# Substitutions in a nanobody against ribulose-phosphate 3-epimerase

The target is a bacterial ribulose-phosphate 3-epimerase: MVSICPTVTTDNPATYRLQIEQTLGYAHRLHIDLSDGIFTNNKLIDIDEVWWPGGVRADLHVMYADPFEHAQALIALQPQLVIVHAEAEGDFGAFADRLRHHGIEAGVALLPQTPVSAIAPALDLIDHVLIFSGNLGHFGGLADLKLLEKVQEVRRLKPTVEIGWDGGVNDQNAKTLADAGVDVLNVGGFLHGAQDPTAAYYALQAAVTGQAAAQQSPTQSRTTEDEQDEFPWKPLDDDEDGLF

The starting design is a 126-residue nanobody: EVQLVESGGGLVQPGGSLRLSCAASGRTDSTYLEAWFRQAPGQEREFVAGINLSGGFILYADSVRGRFTNSRDNSKNTLYLQMNSLRAEDTAVYYCAAGTSKSALLMVLPDAYDYWGQGTLVTVSS

A model of the two together, with the target as the first chain:
């Protein structure tokens, strides 16, 4: 069964809270983006500002140049999954062993230009392969469906590995991605930019299960999410009282 | 600049053993990946074994796992490839490579390597 995971992508703790709040009605698994401003052009939320609701599982997508120097802090958050980039510095083998000792799955993300052959000899250490099609360090990007060749290659090399996709997921391509063998669809702009994010979530869920899209919500009148891929996320009115 | 010189190649019967050496000189303190690649006639250069010098993480191609052992003598700046149980399909020119990349996972890619040796021929024939 394909998982639909909303992303959390921001450098601002207040916006972080708002993005989390928009997921509370439906999300069971989150994809939280971290960036050091070195691996990507822009820094995202600091590790010490990361949190998520009880009863929800978190995947940390760590876009750091040297993520392994942060292993203790990442482990202390107790996420389900930590994903680092194949292009990142450090000893992935030692890092994956340490994650496994603490019950945390280890994942590797591939930038579009990085071939699956880079991770083939290490696949026994990898619980999750993330195919990155997005705009590094930002919401969204465009889904480059040529990258589905990587999904096929990973599945051939390790049939049991979980495969995620990050970048450009929307209701027009979600079924294509799922049918191609993607297990986890990480969705940013399509959900956070929707007039009704909960309705947008169930539209994606219906699309990947093969249910007909003939039942349109009367409130779904917005443009395609591809045109709204850029960040920052639009905050709610920030005159709200600070309950925390 | 880093210079790499391979040695130890030769003719050997199937089932035999050889030990290849790759002596590194020059600015070797700036390289973090070292590897063996091989190229048979008419074939693309393929990864054989590599080591990340920061943590000692070693990878092997599936075709050589269990038969070849990659090791390093840091005092001599020399990378070794112990090749046991040699087969005809192991016949190739073997190249030593060194790279400035710090990524352990990219070690299988030739593009991760900035310096290459001239190669040493290994022939496995009865």

All structures and binding changes here come from a computational model, and none is measured. Numbering runs sequentially along each chain, without an antibody numbering scheme.

The binder's CDR3 lies along the target's A86–G90 loop, with L105 against target A86, F92 and V108. Binder V108 and L109 rest around target A118, while F57 and L59 in CDR2 reach target G93 and P121, respectively. Each candidate is compared with the parent, the best design so far.

## L to N at position 109

Q: Is the N109 candidate predicted to bind more strongly or weakly than the parent?

A: Far more weakly. In the parent, L109 packs against target P115 and A118. The candidate has no reliable pose, but a polar amide probably suits this nonpolar patch poorly.

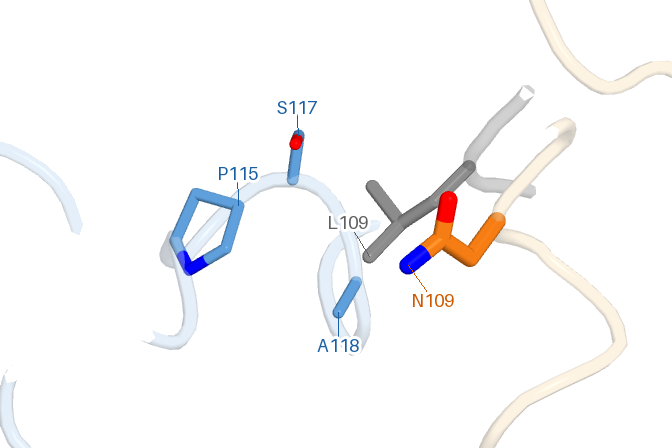
L to N at position 109 near target P115, S117 and A118, with the old side chain gray, the new orange and the target blue. The close-ups each come from a single predicted structure, whose polar contacts are dashed; only those that persist from model to model count as bonds in the text.

## G to L at position 55, L to Q at position 59

Q: Does this candidate retain, exceed or fall short of the parent's predicted binding?

A: It falls short. Binder G55 grazes target D91, and L59 covers target P121 and A122. No dependable pose emerges; either bulk at 55 or polarity at 59 could be responsible.

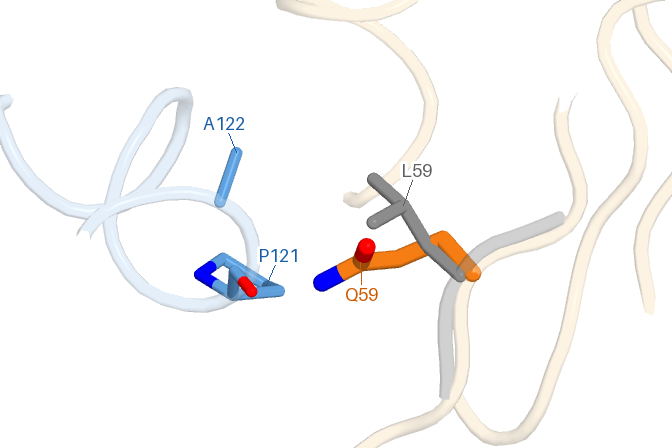
L to Q at position 59 near target P121 and A122, overlaid on the parent's pose.

## K to T at position 102, L to A at position 109

Q: What is this pair's predicted effect on binding?

A: Strongly negative. Binder K102 lies against target E89 and bonds backbone to backbone with G90. The candidate's placement is uncertain, but threonine removes a charge beside that glutamate, and alanine offers target P115 and A118 less surface.

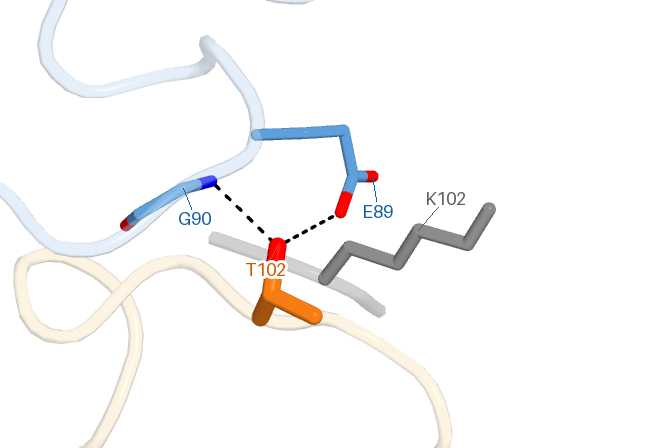
K to T at position 102 near target E89 and G90.

## A to Y at position 104, L to W at position 106

Q: True or false: these substitutions change predicted binding very little.

A: False; it deteriorates sharply. Binder A104 skims target G90–F92, and L106 rests on A86 and E87. Two large rings may crowd the loop, though no trustworthy pose confirms this.

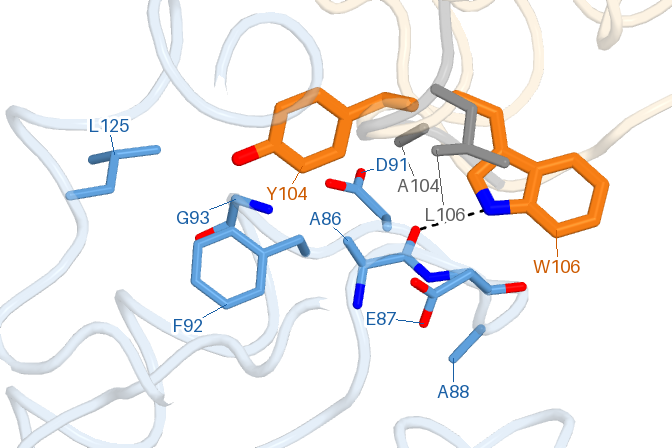
A to Y at position 104 and L to W at position 106 near target A86–A88 and D91–G93.

## F to K at position 57, L to Y at position 105

Q: Does this pair help, hurt or leave predicted binding alone?

A: It hurts greatly, leaving the pose unresolved. Binder F57 meets target D91, G93 and L125, while L105 occupies a hydrophobic recess. A charge at the first site or a bulky phenol at the second may fit badly.

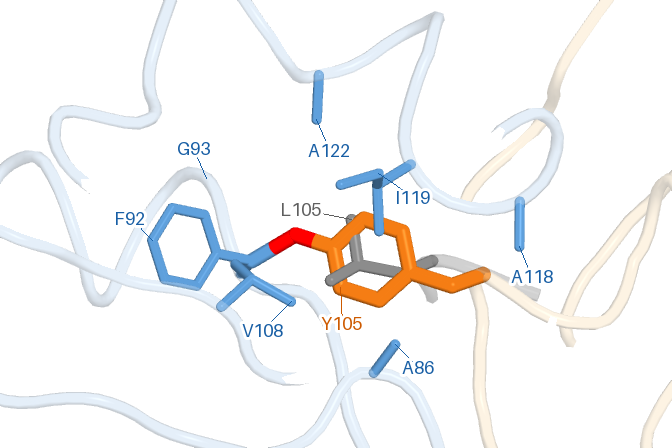
L to Y at position 105 near target A86, F92 and V108.

## S to M at position 103, L to P at position 109

Q: With M103 and P109, would the binder's predicted binding strengthen?

A: No, it would weaken considerably, with no reliable pose. Methionine cannot make S103's hydrogen bonds to the backbone of target A86 and A88. Proline may bend CDR3 away from target P115 and A118.

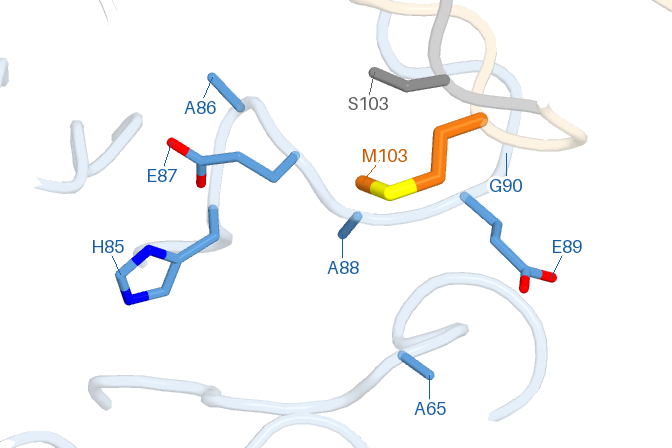
S to M at position 103 near target H85–G90, overlaid on the parent's pose.

## A to N at position 104

Q: Is the N104 candidate a stronger or weaker binder in the model?

A: Stronger. Where alanine only skims the loop, asparagine packs against target G90 and D91, bonding to G90's backbone through both side chain and main chain. Binder L109 gains target S117. These gains apparently outweigh F57 losing target G93 and L125, and L59 losing P121. This becomes the parent.

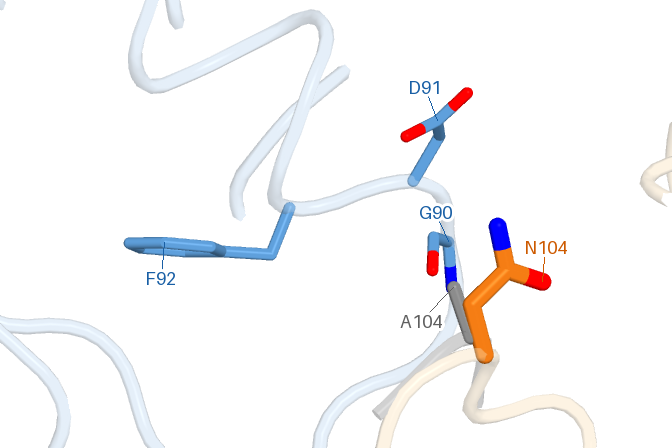
A to N at position 104 near target G90, D91 and F92.

## S to K at position 103, V to G at position 108

Q: Does this candidate retain, exceed or fall short of the parent's computed binding?

A: It exceeds it. Binder K103 gives up serine's hydrogen bonds but stays against target E87, where its positive charge may help. G108 loses valine's contact with target A118, and L109 leaves S117. However, framework F47 reaches target P121, and F57 regains G93 and L125, suggesting that the binder settles differently. Neither substitution is tested alone, and both carry forward.

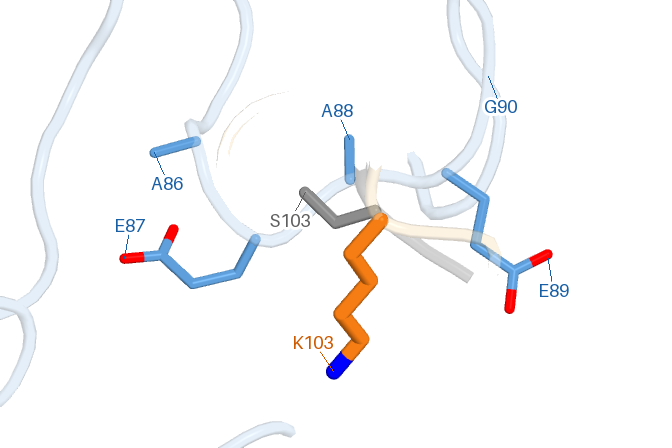
S to K at position 103 near target A86–G90.

## F to H at position 57

Q: What is the predicted effect of H57 on binding?

A: Negative. Histidine keeps target G93 but trades L125 for A94, and binder L106 loses target E87. The more polar ring may suit this surface less well.

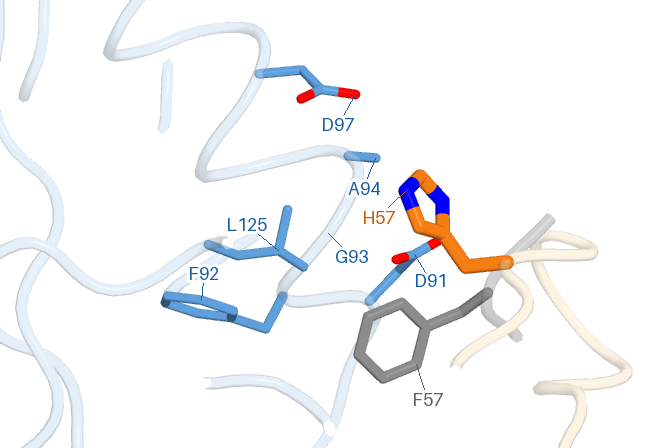
F to H at position 57 near target G93, A94 and L125.

## F to A at position 57, L to I at position 106

Q: True or false: modelled binding changes very little with this pair.

A: False; it drops steeply, and no convincing pose remains. Alanine probably cannot cover target G93 and L125, while isoleucine's earlier branching may disturb the fit against A86 and E87.

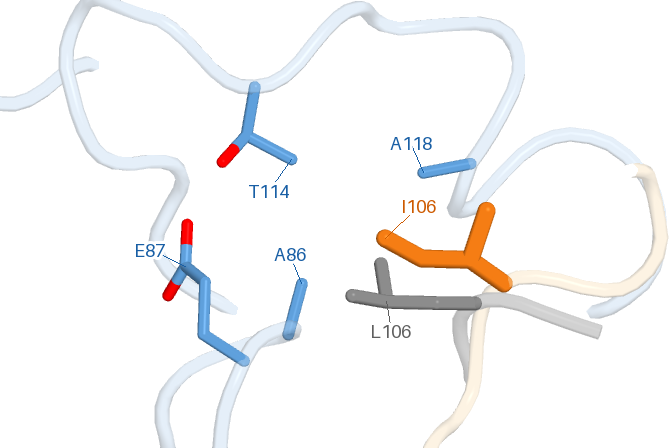
L to I at position 106 near target A86, E87, T114 and A118.

## G to P at position 56, L to A at position 105

Q: Rate this pair for predicted binding: helps, hurts or neutral?

A: Hurts, badly. Without a dependable pose, the causes are conjecture. Proline stiffens CDR2 where glycine brushes target D91, and alanine likely underfills the recess at target A86, F92 and V108.

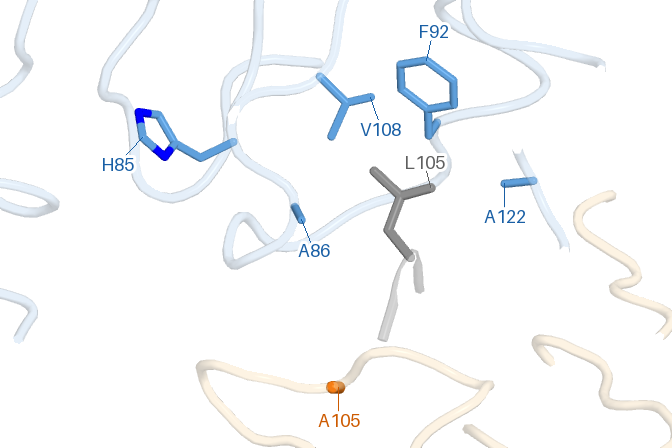
L to A at position 105 near target A86, F92 and V108, overlaid on the parent's pose.

## L to Y at position 106

Q: If the binder carried Y106, would its computed binding get stronger?

A: No, it would weaken. Tyrosine keeps target A86 and E87, adds A118 and hydrogen-bonds to T114, and binder L109 gains S117. But N104 loses its side-chain bond to target G90, and L109 leaves P115. The ring seems to gain contacts at its neighbours' expense.

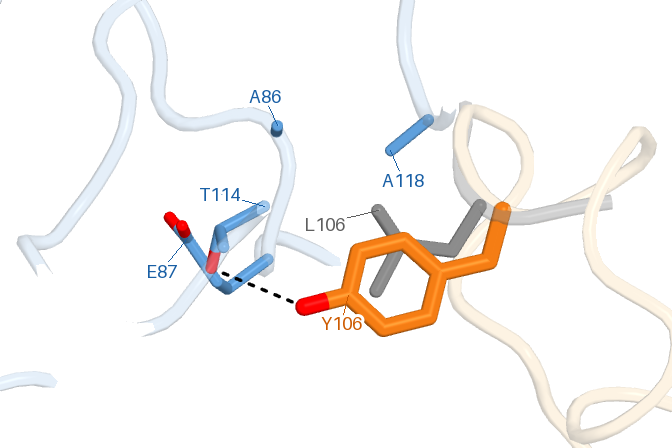
L to Y at position 106 near target A86, E87, T114 and A118.

## N to S at position 52, G to L at position 56

Q: Is this candidate expected to bind more strongly or weakly than the parent?

A: More weakly. Serine loses asparagine's faint contact with target D91, which leucine, like glycine, merely brushes. These small contact changes do not explain the decline.

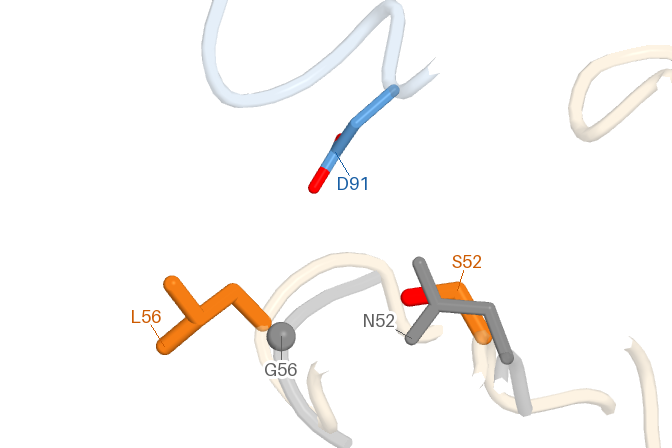
N to S at position 52 and G to L at position 56 near target D91.

## F to L at position 57, L to I at position 105

Q: Does this candidate retain, exceed or fall short of the parent's predicted binding?

A: It falls far short. Binder L57 keeps target G93 but loses L125. I105 retains leucine's partners and adds target I119, yet N104 stops packing against G90 and L106 loses E87. Isoleucine's shape may shift CDR3 along the loop.

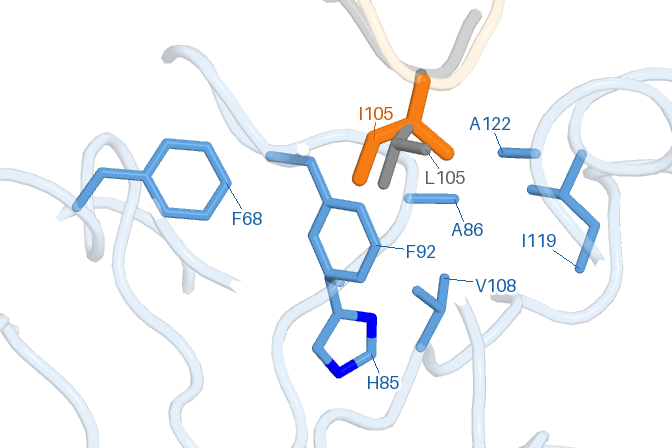
L to I at position 105 near target A86, F92, V108 and I119.

## L to I at position 59, K to W at position 103

Q: What effect is this pair predicted to have on binding?

A: A strongly negative one, with the pose uncertain. Isoleucine reshapes the contact with target P121 and A122, and tryptophan replaces a flexible cation beside target E87 with a rigid ring. Either could matter.

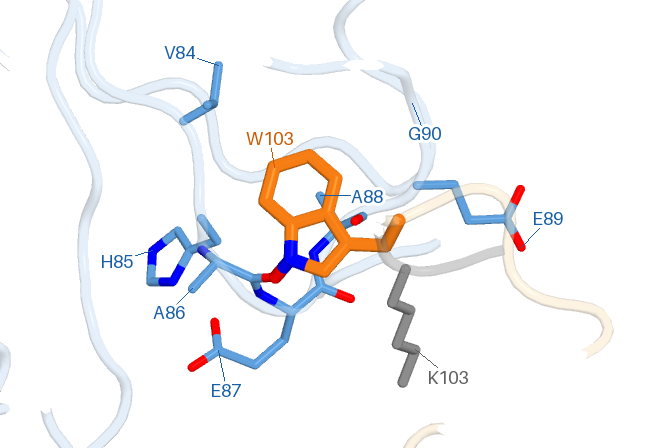
K to W at position 103 near target V84–G90.

## F to L at position 57, N to S at position 104

Q: True or false: this pair changes predicted binding very little.

A: False; it improves. Binder S104 hydrogen-bonds to the backbone of target F92 as well as G90. L57 gives up target L125 but keeps G93, and the backbones of L57 and G56 now bond to D91. Binder L106 loses target E87. L57 also appears alongside I105 above, which casts suspicion on the isoleucine there, although S104 could be compensating here. Both substitutions carry forward.

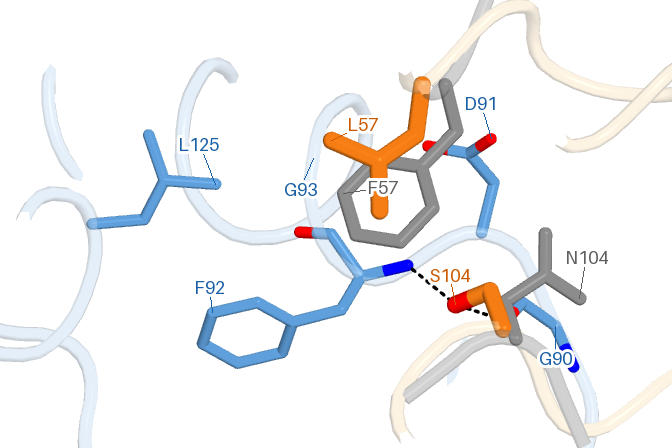
N to S at position 104 and F to L at position 57 near target G90–G93 and L125.

## L to M at position 105, L to K at position 106

Q: Does this pair help, hurt or leave modelled binding unchanged?

A: It hurts substantially. Methionine trades target V108 for A122, and lysine loses A86 without finding another steady partner. Binder N52 and G55 gain contacts with target D91, apparently too little to offset the lost hydrophobic packing.

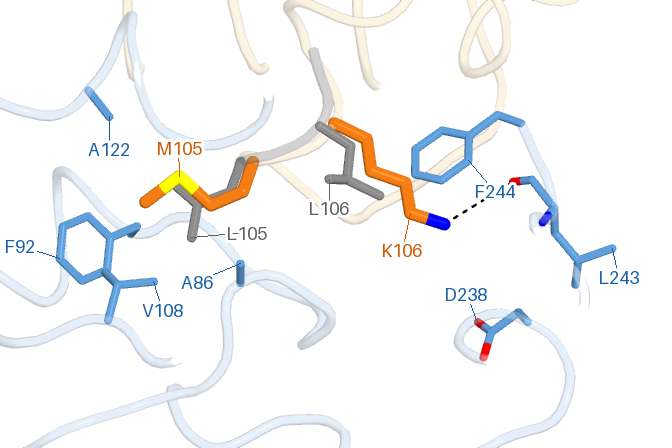
L to M at position 105 and L to K at position 106 near target A86, F92, V108 and A122, with the parent overlaid on the new pose.

## The resulting design

The best design carries L57, K103, S104 and G108: EVQLVESGGGLVQPGGSLRLSCAASGRTDSTYLEAWFRQAPGQEREFVAGINLSGGLILYADSVRGRFTNSRDNSKNTLYLQMNSLRAEDTAVYYCAAGTSKKSLLMGLPDAYDYWGQGTLVTVSS

Its predicted binding is far better than the start's, and its interface is modelled confidently. There, binder N52 also hydrogen-bonds to target D91, and framework R65 to the backbone of P121.

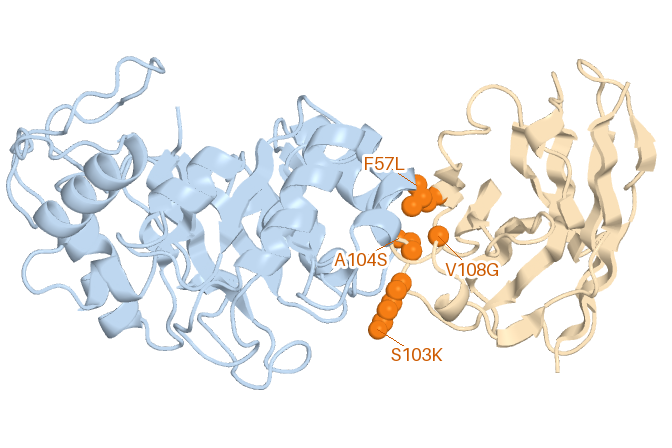
The final complex, with the target pale blue, the binder pale orange and the substituted side chains as orange spheres.

## What this target wants

The predictions favor leucine at binder position 105, against target A86, F92 and V108, supported by leucines at 106, 109 and 59 over target A86, A118 and P121–A122. Every candidate replacing one of these fares worse, though most carry a second substitution.

Along the target loop, they favor lysines at binder 102 and 103 beside E87 and E89, and a small hydrogen-bond donor at 104 facing the backbone of G90 and F92. Glycine is accommodated at binder 108. In CDR2, they favor N52 and G56 beside target D91, with leucine or phenylalanine at 57 over G93.

They argue against large rings at binder 103–106, polar replacements on the hydrophobic patches, and new contacts that cost the hydrogen bonds to the target's backbone around G90.